Scientist: How does a binder grip a surface where aromatic rings, which favor burial, lie among acidic groups, which favor water or polar partners? That is the problem at this site on a DUF3081 domain-containing protein from Enterobacterales.

The target sequence is: MAKNELLNQLISMNLPNGSYSIDCDKNESLCFMHDGFLWVVFYSERGQKTEPEYFSNEEDACDAFFLRLKKMLNIK

The starting nanobody, numbered sequentially along its chain, is: EVQLVESGGGVVQPGGSLRLSCAASGFTFRYKVDYWYRQAAGIERELIAAIDWDGDTKYVDSVKGRFTISRDNSENTMYLQMNSLRAEDTGLYYCARLNLERTTPTYYRPATESWGQGTLVTVSS

The predicted pose of the binder on its target:
């Protein structure tokens, strides 16, 4: 999905406060960021990236982020 | 076990030039991104330039047109050519290498991420 579609979906889902972060590394959240060439999806924990996943395509990164967030929160 | 060592920092007048080097040791991965960061006193590290495994480059706006990231043919040394230096470019410059394994056409899993110790650049009259 495109990034704006992802943002709209996240807003409509009424998720737990602070469960995710877009374009900002936020402690205790699933983060979606871009490092210059690659999009990275990771869980931020005590200043560390947990199980970072790197993507060369924004839409694939958005899809992976959305899937991983739903799994983390037990949402279907 | 990838080690990175920066060199080439020093004192230069505004408008001057410096060339930083970053020597990498250890395994060379096909998929990698090399970075230059800088850190001014009291400020968080700032990503300023990057180069991917295809040689494509990215820069933050504040250095675009003045700085050039590159690698030698062996890909064991990367460089930052800094031209038209300004006082605000003063800081500690770090190189980093993110080595990746491609698991699907668009997925990359990190193998190693390494940082240098930094080299100081001072721009003053």
């Amino acid at each position: 999905m495109a990034k704006n579609e992802l943002l709209n979906q996240l807003i409509s889902m009424n998720l737990p406060n602070g469960s995710y972060s877009i374009d900002c590394d936020k402690n205790e959240s699933l983060c979606f960021m871009h490092d210059g060439f690659l999009w990275v999806v990771f869980y931020s924990e005590r200043g560390q990236k947990t199980e970072p996943e790197y993507f060369s395509n924004e839409e694939d990164a958005c899809d992976a982020f959305f899937l991983r967030l739903k799994k983390m929160l037990n949402i279907k | 076990e990838v080690q990175l060592v920066e060199s080439g920092g020093g004192v230069v007048q505004p408008g001057g030039s410096l060339r930083l080097s970053c020597a990498a040791s250890g395994f060379t991965f096909r998929y990698k991104v090399d970075y230059w960061y800088r850190q001014a006193a009291g400020i968080e590290r700032e990503l300023i330039a990057a180069i991917d495994w295809d040689g494509d480059t990215k820069y933050v706006d504040s250095v675009k047109g003045r700085f050039t990231i590159s690698r030698d043919n062996s890909e064991n040394t990367m460089y930052l050519q800094m031209n038209s230096l300004r006082a605000e470019d003063t800081g500690l410059y770090y190189c980093a290498r993110l080595n990746l394994e491609r698991t699907t056409p668009t997925y990359y899993r990190p193998a190693t991420e390494s940082w240098g110790q930094g080299t100081l650049v001072t721009v003053s009259s």

Colleague: The binder's CDR1 and CDR2 meet the target loop from D35 to L38, while CDR3 follows the target strand around Y54 and reaches helix residue D60. All structures and binding changes here are computed predictions, not measurements.

Scientist: Binder V33 in CDR1 touches target F37, and binder K58 in CDR2 lies against target G36 and F37. Should I prioritize V33I+K58L when choosing which binders to make?

Colleague: Yes, predicted binding rises sharply, making this the current lead. Both new residues keep those contacts, though binder Y35 loses its hydrogen bond to target D35. More hydrophobic surroundings probably suit the F37 ring, but neither substitution can take the credit alone.

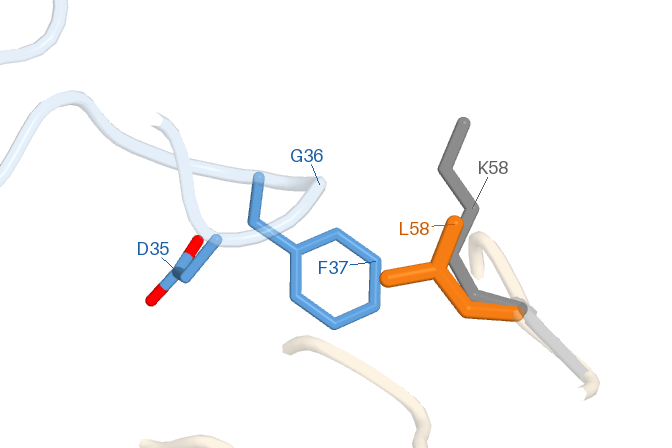
K58L near target D35, G36 and F37, with the old binder overlaid on the new pose, the old side chain gray, the new one orange and target residues blue. Throughout, dashed lines are the polar contacts of just the one model drawn; the text counts only contacts that most of the models share.

Scientist: Binder L58 now covers target G36 and F37. Does L58V weaken or strengthen the predicted association?

Colleague: It weakens it in the model, so leucine stays. Valine touches the same residues, but being shorter, it probably covers them less well.

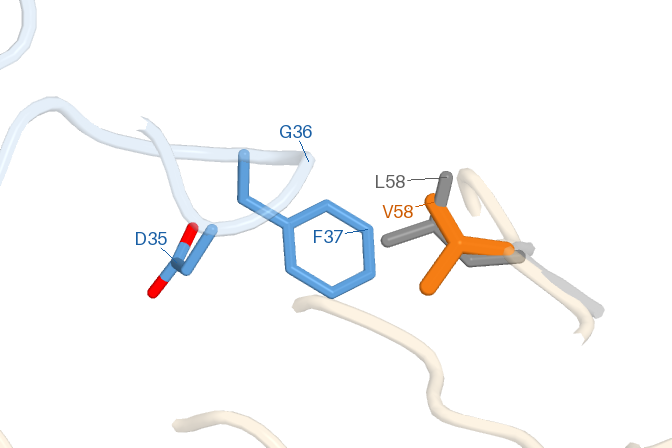
L58V beside target D35, G36 and F37.

Scientist: Binder I33 and L58 share target F37, with L58 also on target G36. Does I33Y+L58N strengthen the modelled hold?

Colleague: No, predicted binding gets much weaker, and the binder has no reliable placement. A bulky ring may crowd the patch, or a polar amide may cover it poorly.

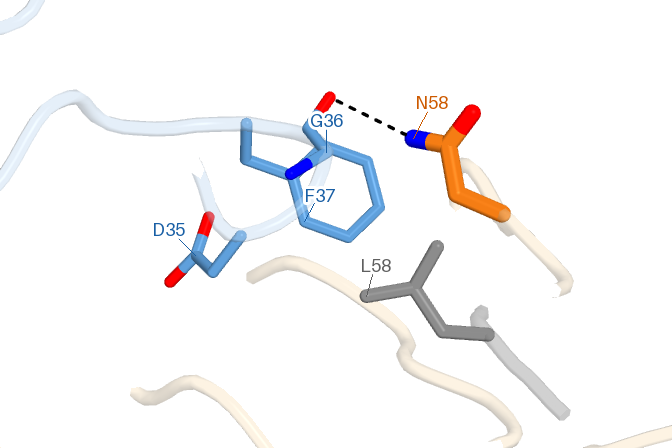
L58N beside target D35, G36 and F37.

Scientist: In CDR3, binder P110 rests on target P52 and Y54. Is P110W an improvement or a regression over the current lead?

Colleague: A large regression in predicted binding. Tryptophan meets both residues, but binder Y108 stops packing against target Y54, suggesting that the added bulk displaces a useful neighbor.

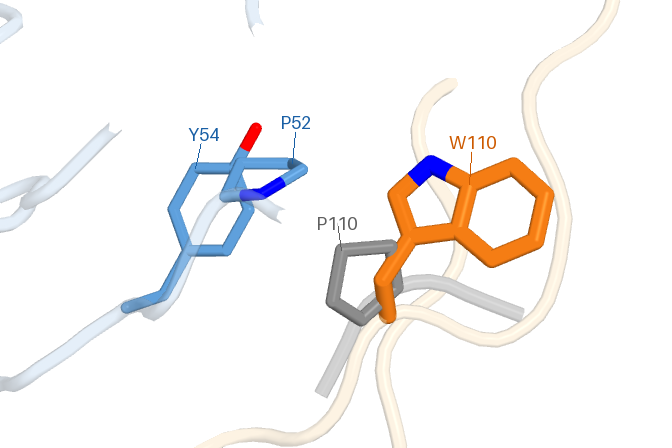
P110W with target P52 and Y54.

Scientist: Binder Y107 contacts target E53 and F55. Binder Y108 touches target L38 and Y54 and shares a backbone hydrogen bond with the latter. Should I prioritize Y107H+Y108T?

Colleague: No, predicted binding falls steeply, leaving no trustworthy pose. Losing tyrosine packing along the strand could be responsible, though this pair cannot tell us at which position.

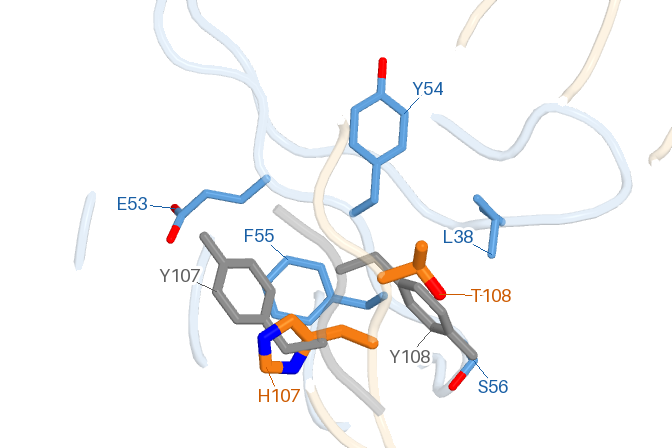
Y107H+Y108T with target L38, E53, Y54, F55 and S56.

Scientist: Binder T57 in CDR2 only grazes target F37, while binder Y107 lies on target E53 and F55. Does T57P+Y107W weaken or strengthen the modelled association?

Colleague: It is predicted to weaken it greatly, and the contacts become uncertain. Proline might distort the CDR2 backbone, or tryptophan might be too large beside the strand.

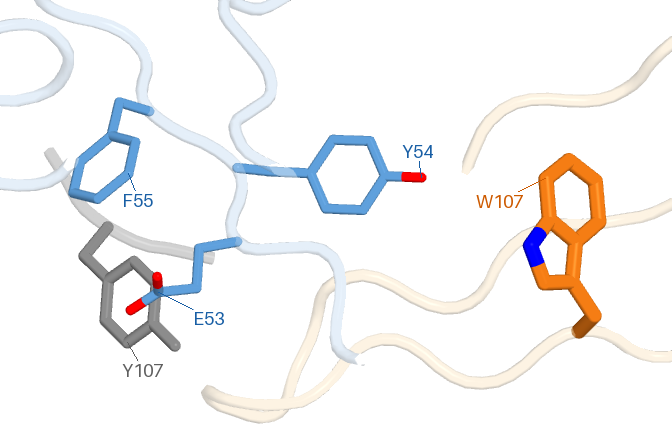
Y107W overlaid on the earlier design's pose, with target E53, Y54 and F55.

Scientist: Binder D52 in CDR2 sits against target F37, and binder Y107 still meets target E53 and F55. Does D52F+Y107F tighten the predicted grip?

Colleague: No, computed binding is far weaker, with no dependable arrangement to inspect. One substitution adds a rigid ring and the other removes a hydroxyl, and their effects cannot be separated here.

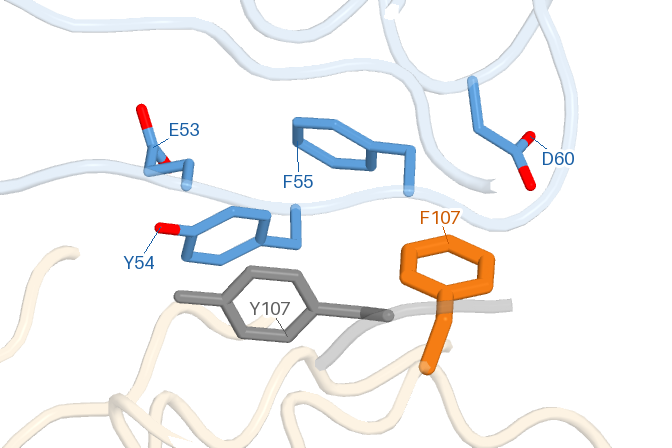
Y107F with target E53, Y54, F55 and D60.

Scientist: Take Y107H alone, at that same contact with target E53 and F55. Improvement or regression?

Colleague: An improvement in predicted binding, and it becomes the current lead. Histidine keeps both contacts, and binder R109 gains a salt bridge to target E53, perhaps because the smaller ring leaves room. This points to Y108T as the likely liability in the earlier pair.

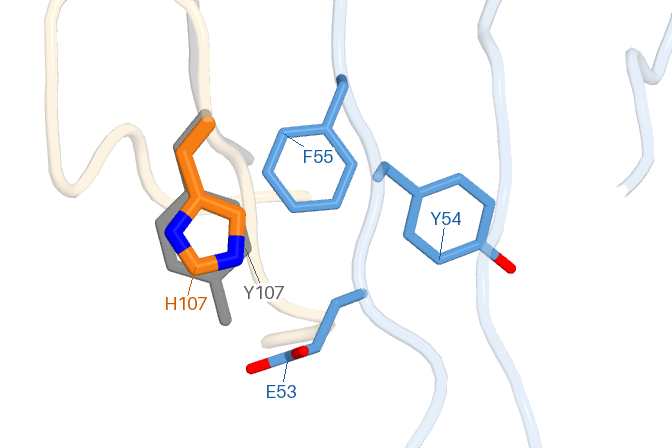
Y107H with target E53, Y54 and F55.

Scientist: Binder D56 in CDR2 hardly reaches target F37. Does D56W deserve priority?

Colleague: Not particularly; predicted binding is about the same, so D56 stays. Tryptophan also just skims the ring, so its extra surface apparently goes unused.

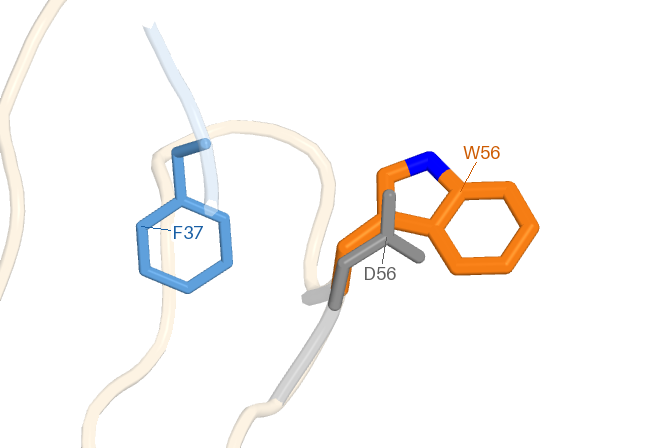
D56W near target F37.

Scientist: Binder L100 in CDR3 leans on target Y54. Does L100R weaken or strengthen the predicted association?

Colleague: It weakens it severely in the model, and no convincing pose emerges. A long, charged side chain is probably a poor replacement for compact hydrophobic cover on that ring.

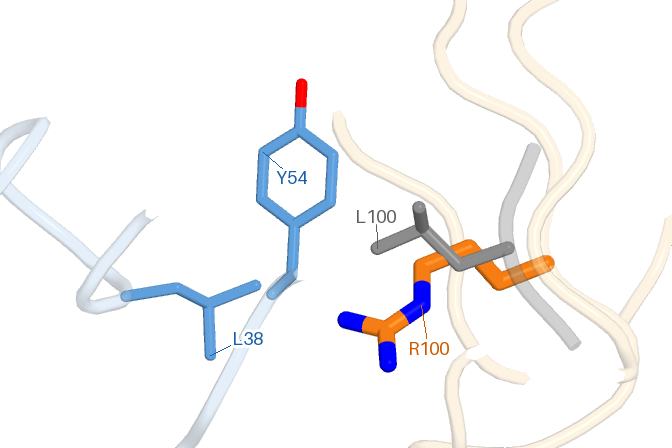
L100R overlaid on the earlier design's pose, with target L38 and Y54.

Scientist: Binder I33 touches target F37, and binder H107 touches target E53 and F55. Does I33V+H107K strengthen the modelled hold?

Colleague: No, predicted binding gets weaker. Both positions keep their contacts, and K107 forms a salt bridge to target E53 while binder R109 loses its own. Trading bridges may gain little, and valine may cover F37 less fully.

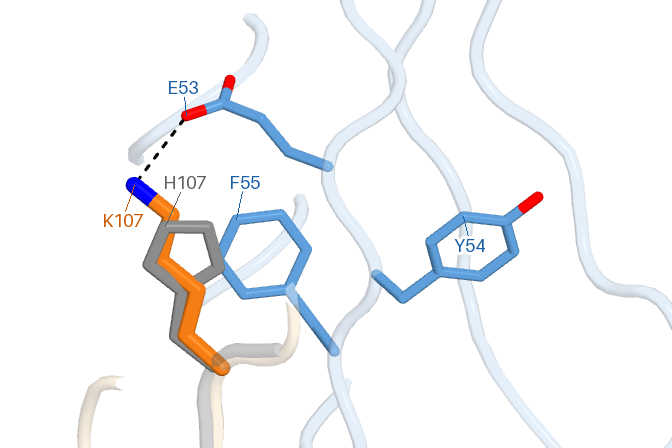
H107K with target E53, Y54 and F55.

Scientist: Binder D52 lies against target F37, and binder R109 pairs with target E53. Is D52L+R109K an improvement or a regression?

Colleague: A predicted improvement, and both substitutions enter the current lead. L52 keeps the F37 contact and binder D56 now settles against that ring, while K109 has no lasting target contact. Replacing a carboxylate with hydrocarbon beside F37 plausibly outweighs the lost salt bridge, although neither substitution is isolated.

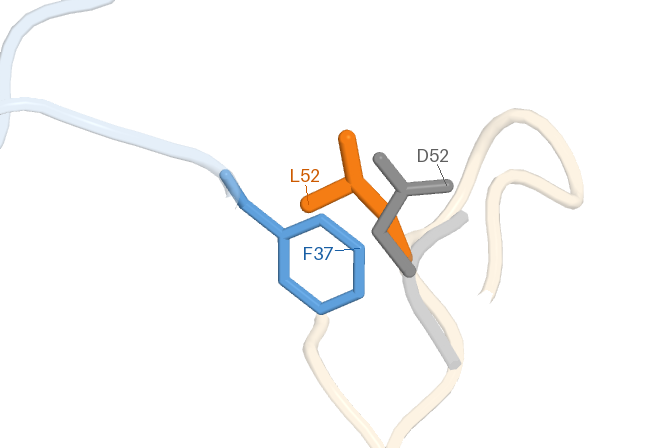
D52L beside target F37.

Scientist: With binder L52 on target F37 and binder H107 on target E53 and F55, should I prioritize L52D+H107K?

Colleague: No, expected binding falls. Both positions keep their partners and K107 adds a salt bridge to E53, but binder D56 loses its packing against F37. Both K107 variants also reduce hydrocarbon around F37, so lysine itself may not be at fault, but its bridge rescues neither.

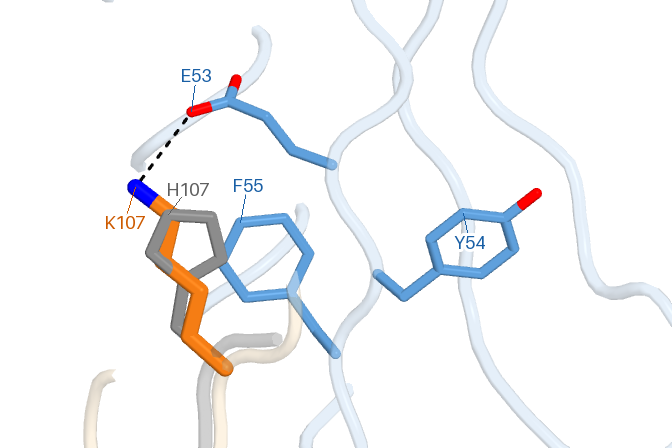
H107K beside target E53, Y54 and F55.

Scientist: Binder T106 in CDR3 shares a backbone hydrogen bond with target S56, touches target N57 and hydrogen-bonds to target D60. Does T106Y weaken or strengthen the modelled association?

Colleague: It is predicted to weaken it substantially. Tyrosine preserves the backbone bond and the N57 contact but loses the bond to D60. Its hydroxyl probably sits too far from the backbone to stand in for threonine's.

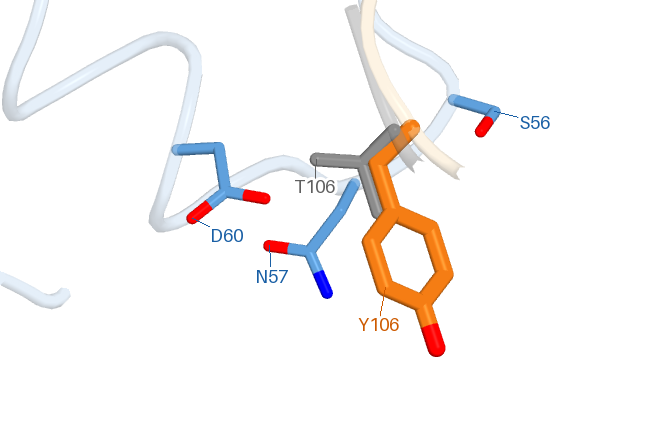
T106Y with target S56, N57 and D60.

Scientist: Next door, binder P105 only brushes target S56. Does P105L strengthen the predicted hold?

Colleague: No, computed binding gets much weaker, and the placement is unreliable. So faint a contact doesn't explain that. Proline may shape CDR3 so that its neighbors line up with the target.

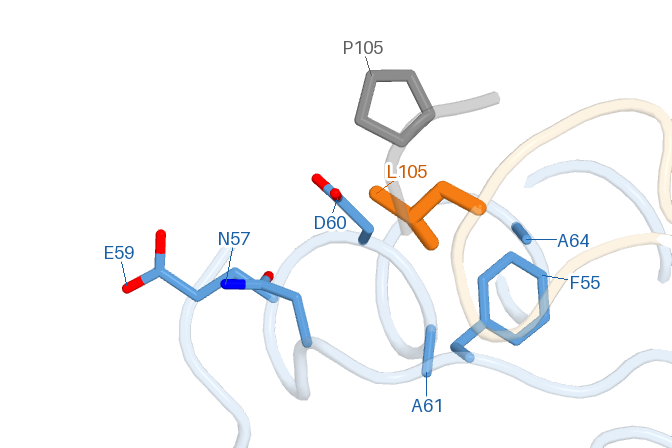
P105L overlaid on the earlier design's pose, with target F55, N57, E59, D60, A61 and A64.

Scientist: Binder L98 in CDR3 presses against target Y54. Is L98Y an improvement or a regression?

Colleague: A regression in predicted binding, even though tyrosine keeps the contact and adds a hydrogen bond to Y54. That bond may not repay the cost of fitting a larger ring and stripping water from its hydroxyl.

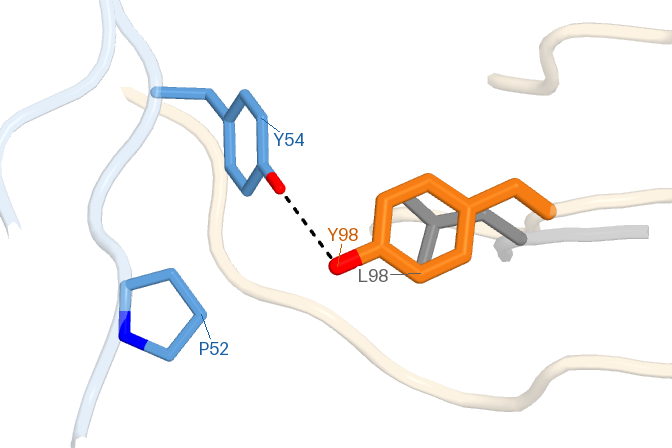
L98Y with target P52 and Y54.

Scientist: Binder A50 in CDR2 touches target F37. Should A50V be a priority?

Colleague: No, predicted binding drops sharply. Valine still meets F37, but binder I33 no longer does. The extra methyl groups probably keep the ring from seating among its other partners.

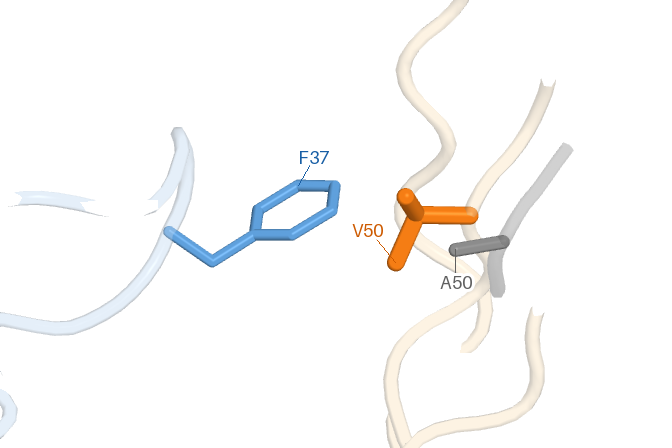
A50V beside target F37.

Scientist: Starting again from binder A50 on target F37 and binder H107 on target E53 and F55, does A50L+H107F weaken or strengthen the modelled association?

Colleague: It greatly weakens predicted binding, with no credible pose, so the current lead stands. Crowding at position 50 would agree with the valine result, though phenylalanine may also suit acidic E53 less well than histidine does.

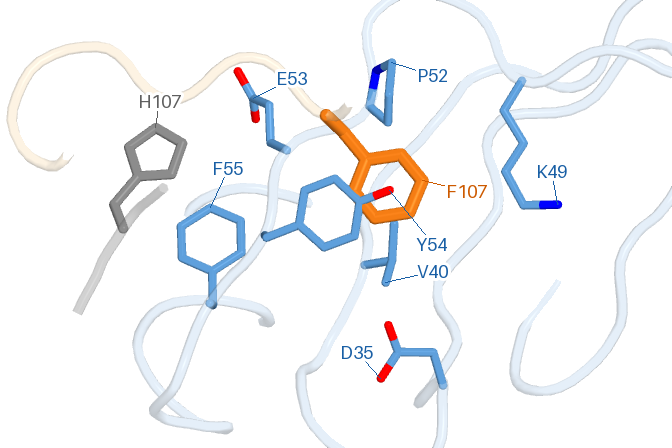
H107F overlaid on the earlier design's pose, with target residues including P52, E53, Y54 and F55.

Scientist: Which design comes out best overall?

Colleague: The one carrying V33I+D52L+K58L+Y107H+R109K. It is predicted to bind far better than the start, and its interface is modelled with confidence.

Its sequence is: EVQLVESGGGVVQPGGSLRLSCAASGFTFRYKIDYWYRQAAGIERELIAAILWDGDTLYVDSVKGRFTISRDNSENTMYLQMNSLRAEDTGLYYCARLNLERTTPTHYKPATESWGQGTLVTVSS

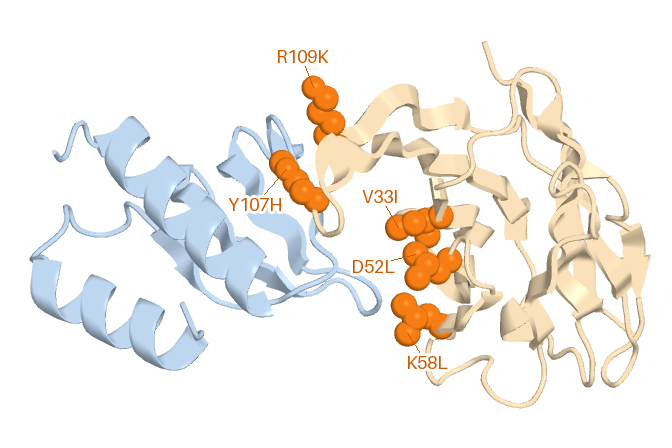
The whole final complex, with the target pale blue, the binder pale orange and side chains that differ from the start as orange spheres.

Scientist: What does this target want from a binder, then?

Colleague: The predictions favor a fitted hydrophobic pocket around target F37, with aliphatic side chains at binder positions 33, 52 and 58 and a small alanine at 50. Binder D56 borders that ring, and binder W53 covers target L38.

Along the strand, they favor binder L98, L100, Y108 and P110 around target Y54, and histidine over tyrosine at binder position 107, beside target E53 and F55. Binder T106 and Y108 supply backbone hydrogen bonds, threonine's short side chain suits target D60, and binder P105 probably supports the loop's shape.

They argue against more bulk at binder positions 50, 98, 106 and 110, shortening L58, putting arginine at 100 or giving up P105. An added salt bridge or hydrogen bond is not enough reason to choose a variant, since predicted binding here seems to depend more on a close fit around the target's F37 and Y54.